Reading a nanobody interface on a DUF1706 protein

The starting design is a 126-residue nanobody, modelled against a DUF1706 domain-containing protein from Lactobacillales. It sits with its CDR3 loop along a largely helical surface, supported by CDR1, CDR2 and part of the framework.

Target sequence: MKTYTDKAELVKEIKNSYQKYIDEFEEIPEELSDKQVENVDRTPSENLSYQLGWLSLLLDWETTEQQGLNVFTPAKGYKWNNLGGLYKSFYNEYGKLTLFEQKECLDKKVVDLCIWIVK

Starting design: QVQLVESGGGLVQAGGSLRLSCAASGNISGFGAMGWYRQTPGSQRELVATILVYDFDSAGNTNYVDSVKGRFTISGDNAKNTVYLQMSSLKPEDTAVYYCNLEPFIPRRLGEYDYWGQGTQVTVSS

The two are predicted to dock like this:
Amino acid sequence: MKTYTDKAELVKEIKNSYQKYIDEFEEIPEELSDKQVENVDRTPSENLSYQLGWLSLLLDWETTEQQGLNVFTPAKGYKWNNLGGLYKSFYNEYGKLTLFEQKECLDKKVVDLCIWIVK
Amino acid sequence: QVQLVESGGGLVQAGGSLRLSCAASGNISGFGAMGWYRQTPGSQRELVATILVYDFDSAGNTNYVDSVKGRFTISGDNAKNTVYLQMSSLKPEDTAVYYCNLEPFIPRRLGEYDYWGQGTQVTVSS
């Protein structure tokens, strides 16, 4: 893990990385949300669901720790040797959304993460 | 691009110790889960240990498979982008190829999910 001596530098890198990621979805129409992308294991909807799932868990872990409660990683009811099951849970939860809605949610998660880092 | 390079494997007597290292090259944006998995021929890769690598200064949550609890310790050095597996009280059953894995939490590219190293052999002789 790269160490950052300035929280502003870390936030800048996160925003840059996210922008590169989300830009790849700009030309994907909703009709193709469940279609396999060339040389990618997941559909567009599954890609966004995967990222939504991980960012949601990350933010939840931080909130749970700040409340003095126990954190169960990767998630309650899942073990690190069953990530396939965890990923399916992400797809089920977030795959109900359109690509547009998923992108809006992910934008908000990234903003929340950046706000949390600089606090 | 992130690349993972394992080192520290080798031949060791039962009861001995080894320290595996996994160095990540590239910028991984400070948040992820790193782990060690192992595989013997004809079997699936199995979890050994994981560590959450997140925020500036926090040591992450760790998890271990039961068979290595109390014998193996996973740790990170964020300054070096490196995760270690300290293996003690090694048994012949620990003989395997050990693989490093990184699950980044921050999106980077479409189709860029987790990363695997090429593996390092650990052989524990009787």
């Amino acid at each position: 893990m790269k160490t950052y001596t300035d929280k502003a530098e870390l936030v800048k890198e996160i925003k840059n990385s996210y922008q590169k990621y989300i830009d790849e979805f700009e030309e994907i129409p909703e009709e193709l949300s469940d279609k396999q992308v060339e040389n990618v294991d997941r559909t567009p909807s599954e890609n966004l669901s995967y990222q939504l799932g991980w960012l949601s868990l990350l933010l939840d872990w931080e909130t749970t720790e700040q409340q003095g409660l126990n954190v169960f990683t990767p998630a309650k009811g899942y073990k690190w040797n069953n990530l396939g099951g965890l990923y399916k849970s992400f797809y089920n939860e977030y795959g109900k959304l359109t690509l547009f809605e998923q992108k809006e949610c992910l934008d908000k998660k990234v903003v929340d993460l950046c706000i949390w880092i600089v606090k | 691009q992130v690349q993972l390079v394992e080192s520290g494997g080798g031949l060791v007597q039962a009861g001995g110790s080894l320290r595996l290292s996994c160095a990540a090259s590239g910028n991984i944006s400070g948040f992820g889960a790193m782990g060690w998995y192992r595989q013997t021929p004809g079997s699936q890769r199995e979890l050994v240990a994981t560590i959450l690598v997140y925020d500036f200064d926090s040591a992450g949550n760790t998890n271990y498979v039961d068979s290595v609890k109390g014998r193996f310790t996973i740790s990170g050095d964020n300054a070096k982008n490196t995760v270690y597996l300290q293996m003690s009280s090694l048994k012949p059953e620990d003989t395997a190829v050990y693989y490093c894995n990184l699950e980044p939490f921050i999106p980077r590219r479409l189709g860029e999910y987790d990363y695997w190293g090429q593996g390092t052999q650990v052989t524990v002789s009787s």

Numbering runs sequentially along each chain, without an antibody scheme. All structures and outcomes here come from computation, and none has been measured in an assay.

In CDR3, the binder's F105 rests on target W54, L58 and W61, its E103 hydrogen-bonds to target Y50, W54 and Y87, and its L110 lies against target E24, F25 and N47. In CDR1, the binder's F31 meets a hydrophobic patch around target I14 and I117, while several CDR2 and framework residues surround target W80. Every substitution below is in the binder, and each trial is compared with the incumbent, the best design so far.

Does binding survive I106W intact?

Result: No, predicted binding weakens sharply. I106, in CDR3, lies against target I14, whereas the tryptophan variant cannot be placed with confidence. The large, rigid ring probably does not fit this space. The starting design remains the incumbent.

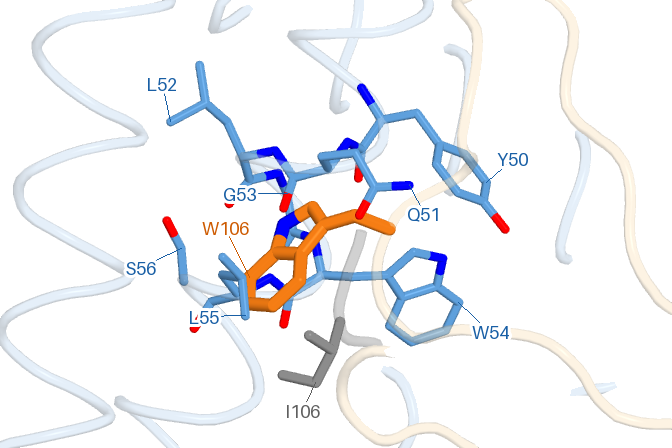
I106W, laid onto the earlier pose near target Q51, W54 and L55, with the old side chain gray, the new one orange and target residues blue. Throughout, dashed lines are the polar contacts of just the one model drawn; the discussion ignores those that don't recur across predictions.

Suppose we introduce G30I+L52F+L110D+G111M. What happens to binding?

Result: Predicted binding falls steeply, and the set is discarded. G30 and G111 only graze the target, while L52 in CDR2 contacts target W61, T73 and W80. The variant has no reliable pose. Phenylalanine might crowd the tryptophans, and D110 would bring a negative charge beside target E24, but no single cause can be isolated.

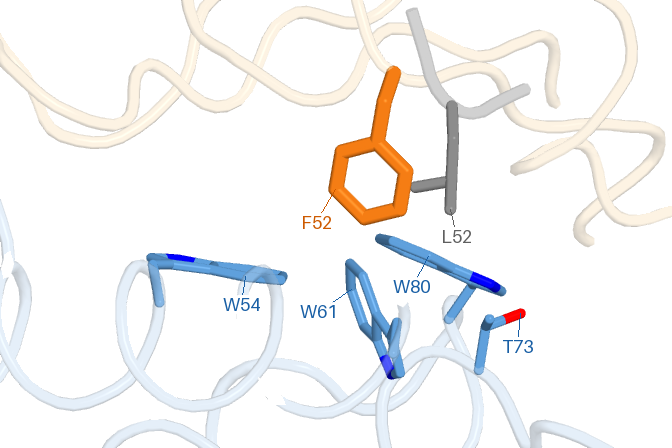
L52F with target W54, W61, T73 and W80.

Is P107S beneficial, detrimental or neutral?

Result: Beneficial, in the prediction. The CDR3 proline touches target Y18, Y21 and Q51, and its backbone hydrogen-bonds to target S17. Serine keeps the Y21 contact and bonds to Q51 through both backbone and side chain. Unlike proline, it offers a backbone NH and a hydroxyl, which plausibly suit the glutamine's amide. This variant becomes the incumbent.

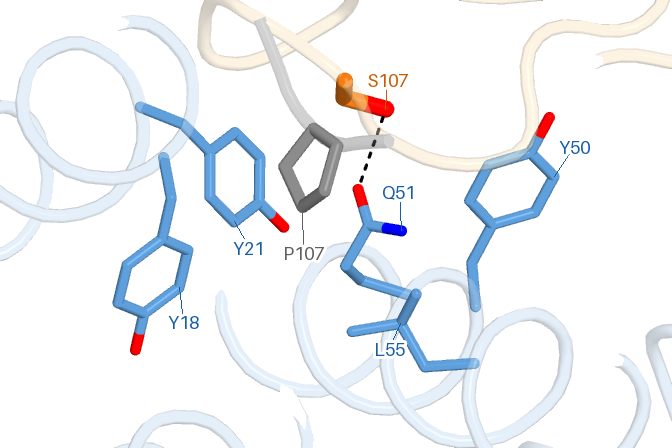
P107S with target Y18, Y21, Y50 and Q51.

If we swap in F56L+L110M, does the binder hold the target any differently?

Result: Yes, it is predicted to hold better, and both substitutions are carried forward. In CDR2, F56 touches target L10 and I117, while leucine keeps I117 and trades L10 for E62. In CDR3, M110 retains the leucine's contacts with target E24, F25, V37 and N47, including the backbone bond to E24. Flexible methionine may settle more comfortably there, but such similar contacts do not show which change helps.

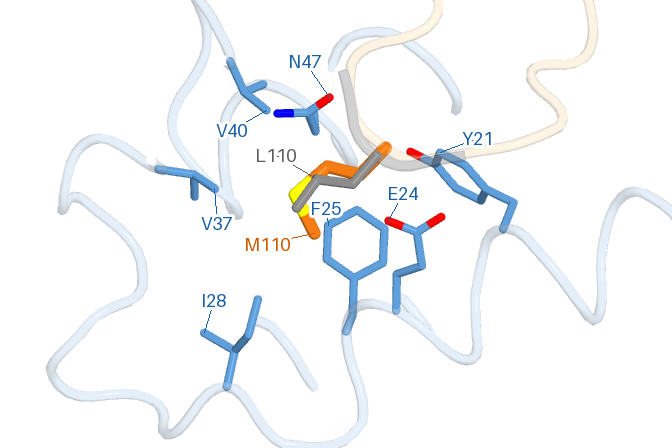
L110M with target E24, F25, V37 and N47.

Does binding come through G30P+V53T+R108H+Y113V intact?

Result: Yes, and it is predicted to improve, so all four stay. G30 in CDR1 only brushes target L10, whereas proline rests on Y4 and L10 and may stiffen the loop. T53 in CDR2 gains a contact with target M1. In CDR3, H108 gives up arginine's packing on target S17, and V113 loses tyrosine's hydrogen bonds to target R42 and N47 and its contact with Y50. Those contacts seem dispensable in this combination, though credit belongs to the group.

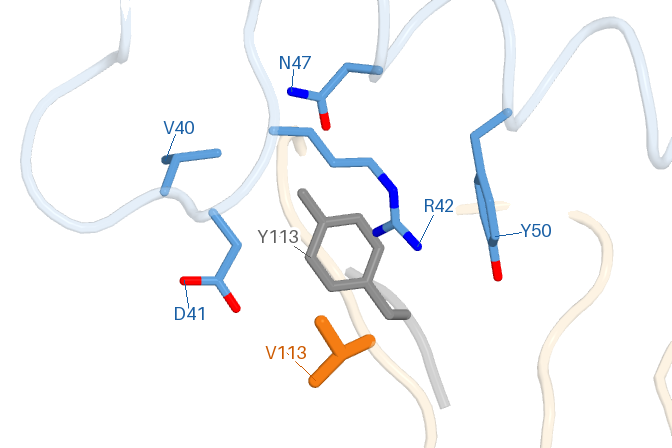
Y113V with target D41, R42, N47 and Y50.

What happens to binding with R109W+G111N?

Result: Modelled binding drops heavily, and the incumbent stands. At CDR3 position 109, arginine and tryptophan both just skim target Y21 and E24. Replacing G111 removes a backbone hydrogen bond to target N47, and the neighbouring M110 stops packing on that residue too. The loop may need glycine's flexibility here, although tryptophan could share the blame.

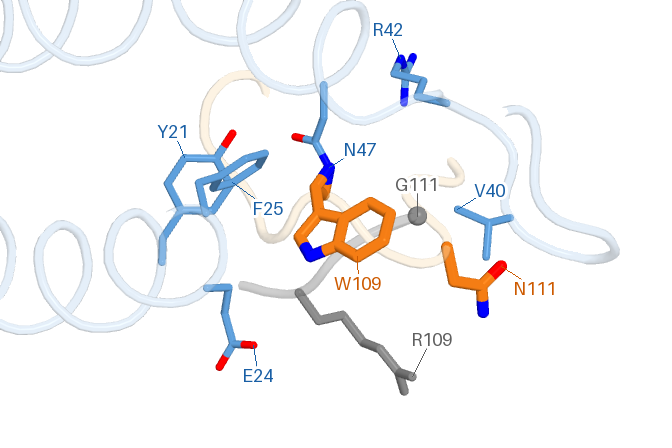
R109W+G111N with target Y21, E24 and N47, the old binder laid onto the new pose.

Which label fits L56I+F105M: beneficial, detrimental or neutral?

Result: Neutral, as computed, so neither is kept. L56 lies against target E65, which isoleucine only grazes. M105 preserves phenylalanine's backbone bond to target Q51 and its contacts with W54, W61 and W80, and adds L58. This suggests that the tryptophan-lined pocket can accept a sizeable hydrophobic side chain without a ring.

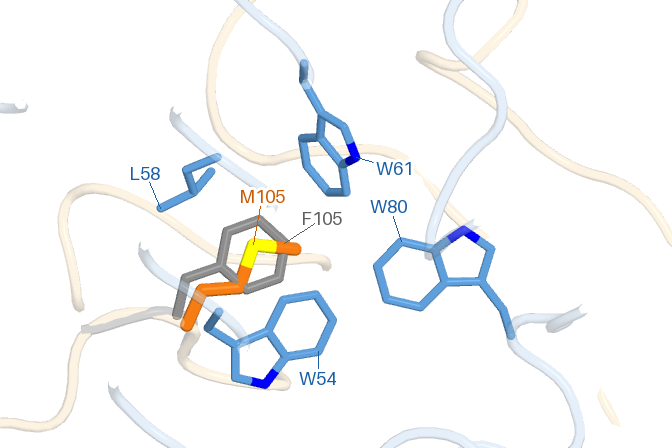
F105M with target W54, L58, W61 and W80.

With P104Y+S107R swapped in, does the binder's hold change?

Result: Yes, the predicted hold is stronger, and this becomes the incumbent. CDR3 position 104 makes the same backbone bond to target Y50 before and after. R107 loses serine's side-chain bond to target Q51 but keeps the backbone one, lies along Y21, Y50 and Q51, and hydrogen-bonds to Y50. Its long stem and polar tip seem to suit the tyrosines despite the like charge of target R42 nearby. The pair does not reveal each substitution's share.

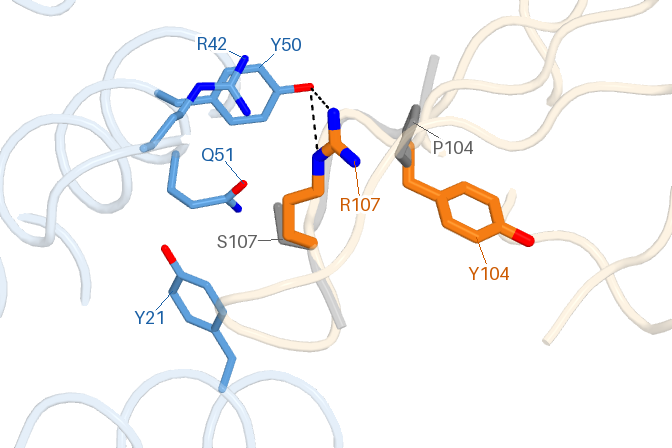
P104Y+S107R with target Y21, R42, Y50 and Q51.

Does binding survive I28L+Y54F+I106V+G111A?

Result: No, it is predicted to be far weaker, with no dependable pose, and the set is dropped. The binder's I28 in CDR1 and Y54 in CDR2 have no stable contacts in the incumbent. I106 now sits on target L55 and L58, and G111 brushes target V40. Valine may underfill its site, or alanine may restrict the loop, but the effects cannot be separated.

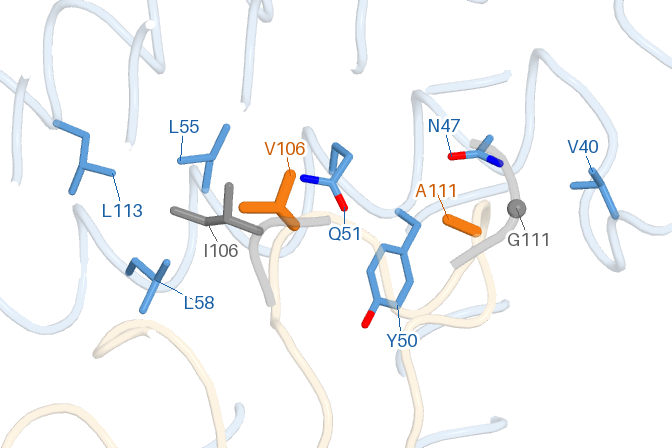
I106V+G111A, laid onto the earlier pose near target V40, N47, L55 and L58.

Suppose we introduce R107I. How does binding respond?

Result: Predicted binding decreases greatly, so arginine stays. Isoleucine still touches target Y21 and Q51 and keeps the backbone bond to Q51, but loses both the packing and the hydrogen bond with Y50. Escaping the charge of target R42 does not compensate. Because this is a lone substitution, it is good evidence that arginine matters, probably through its reach and polar tip.

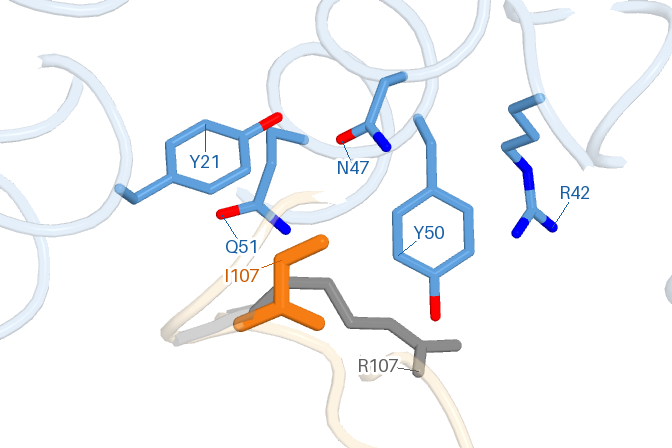
R107I with target Y21, R42, Y50 and Q51.

Would you call A33P+Y54D+R107P+M110L beneficial, detrimental or neutral?

Result: Strongly detrimental in the prediction, and none is retained. The binder adopts a different pose. P33 in CDR1 meets target W54, where alanine grazed W80, and D54 brushes target L10. P107 exchanges arginine's network for a contact with target E24, while L110 loses methionine's backbone bonds to target E24 and N47. Both CDR3 changes restore starting residues, a reminder that a residue's contacts depend on its surroundings.

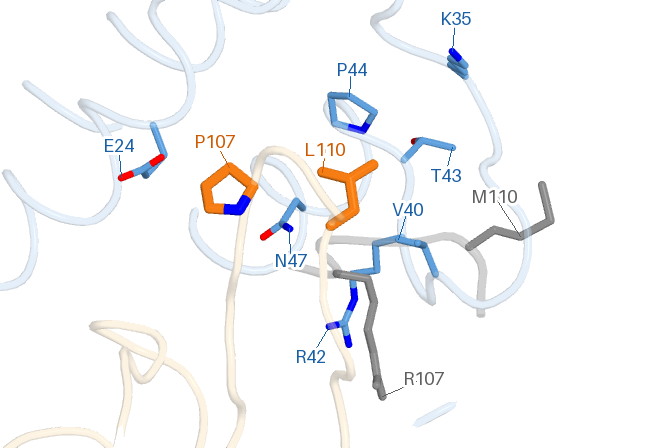
R107P+M110L with target E24, V40, R42 and N47, the old binder laid onto the new pose.

Does the binder hold on any differently with Y54W+V113K?

Result: Yes, it is predicted to lose much of its hold, leaving the incumbent in place. W54 on the binder finds target I115, where tyrosine had no lasting partner, while K113 loses valine's faint contact with target D41. The pose shifts, and the binder's F31 leaves target I14. The new contact may come at the cost of a better overall seating.

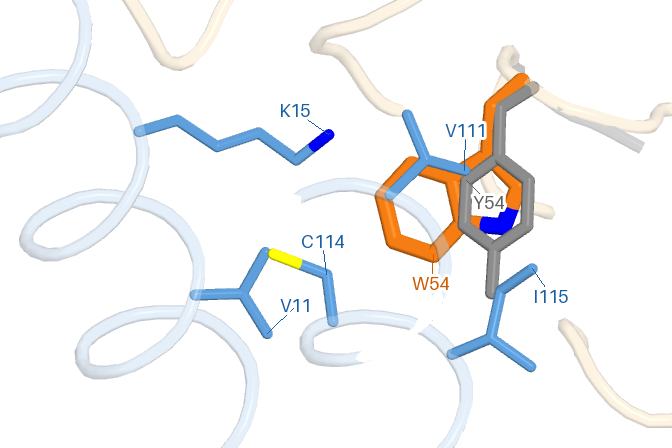
Y54W with target V111, C114 and I115, the old binder laid onto the new pose.

Is binding intact after I28V+P30G?

Result: No, computed binding weakens greatly, and both are rejected. Binder position 28 has no stable contact either way, while glycine only grazes the target L10 on which proline rests. These small contact changes hardly explain so large a loss, although a looser CDR1 is one possibility.

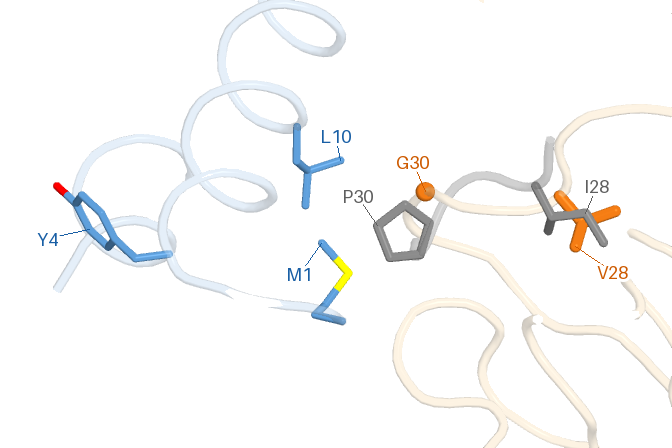
I28V+P30G with target M1, Y4 and L10.

What does introducing I28L+F105Y do to binding?

Result: Predicted binding declines steeply, and the incumbent is unchanged. F105 nestles among target W54, L58, W61 and W80, but the variant has no trustworthy pose. Burying tyrosine's hydroxyl there could be costly, which would fit the tolerance of nonpolar methionine. However, the binder's I28, though not a steady contact, is also changed in two other heavy losses, so it may contribute.

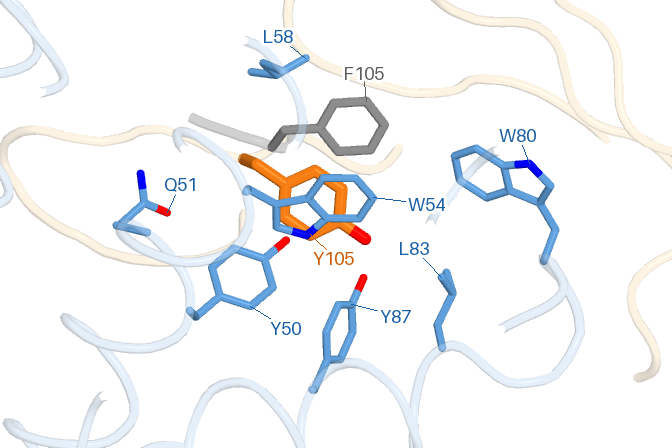
F105Y, laid onto the earlier pose near target W54, L58, W80 and Y87.

Is N27D+P30G+I106L+R107A beneficial, detrimental or neutral?

Result: Detrimental by a wide predicted margin, so the set is not kept. CDR1 position 27 makes no stable contact either way, and G30 loses target L10. L106 keeps target L55 but trades L58 for I14 and Y18. A107 retains target Y21 and the backbone bond to Q51 but loses Y50, echoing R107I. Any of these changes may contribute.

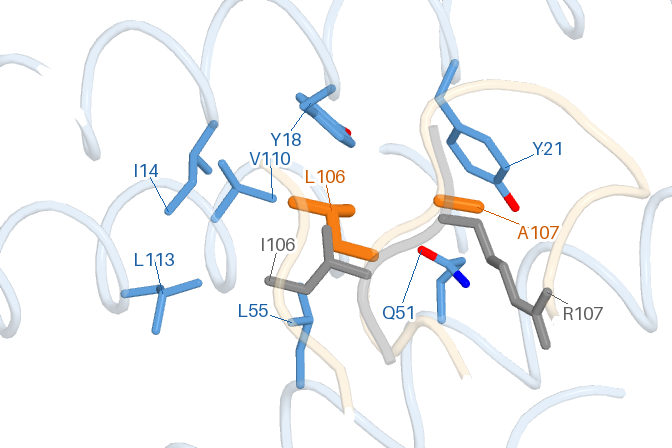
I106L+R107A with target I14, Y18, Y21, Q51 and L55.

The best design overall is the incumbent established by P104Y+S107R. Relative to the start it carries G30P+V53T+F56L+P104Y+P107R+R108H+L110M+Y113V, and it is predicted to bind far better, with a confidently modelled interface.

Final design: QVQLVESGGGLVQAGGSLRLSCAASGNISPFGAMGWYRQTPGSQRELVATILTYDLDSAGNTNYVDSVKGRFTISGDNAKNTVYLQMSSLKPEDTAVYYCNLEYFIRHRMGEVDYWGQGTQVTVSS

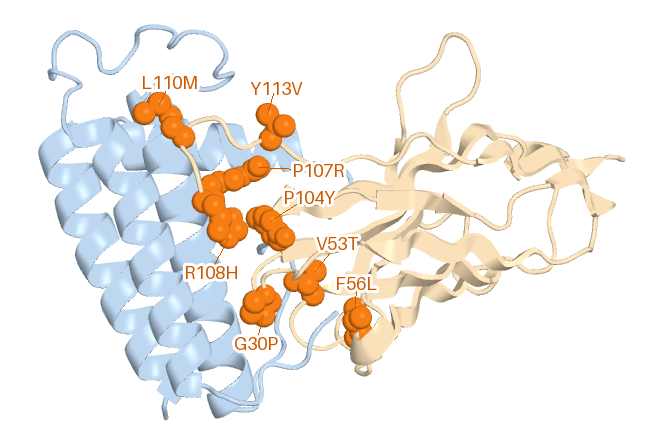
The final complex, with the target pale blue, the binder pale orange and side chains that differ from the start as orange spheres.

The predictions favor a hydrophobic centre in CDR3: phenylalanine, or possibly methionine, at binder position 105 among the target's tryptophans, and isoleucine at 106 against target L55 and L58. Beside it, they favor hydrogen bonds to target Y50 from the binder's E103, the backbone of 104 and especially the long, polar R107. The binder's M110 covers the patch around target F25, V37 and V40, with glycine next to it. Further support comes from the binder's P30 on target L10, its F31 around target I14 and I117, and its L47, L52 and N63 on target W80.

The clearest things to avoid, according to the predictions, are tryptophan at binder position 106 and isoleucine in place of R107. With less certainty, because they were tried only in combinations, the predictions also disfavor tyrosine at 105, aspartate at 110, a return to glycine at 30, and replacing the binder's I28, Y54 or G111.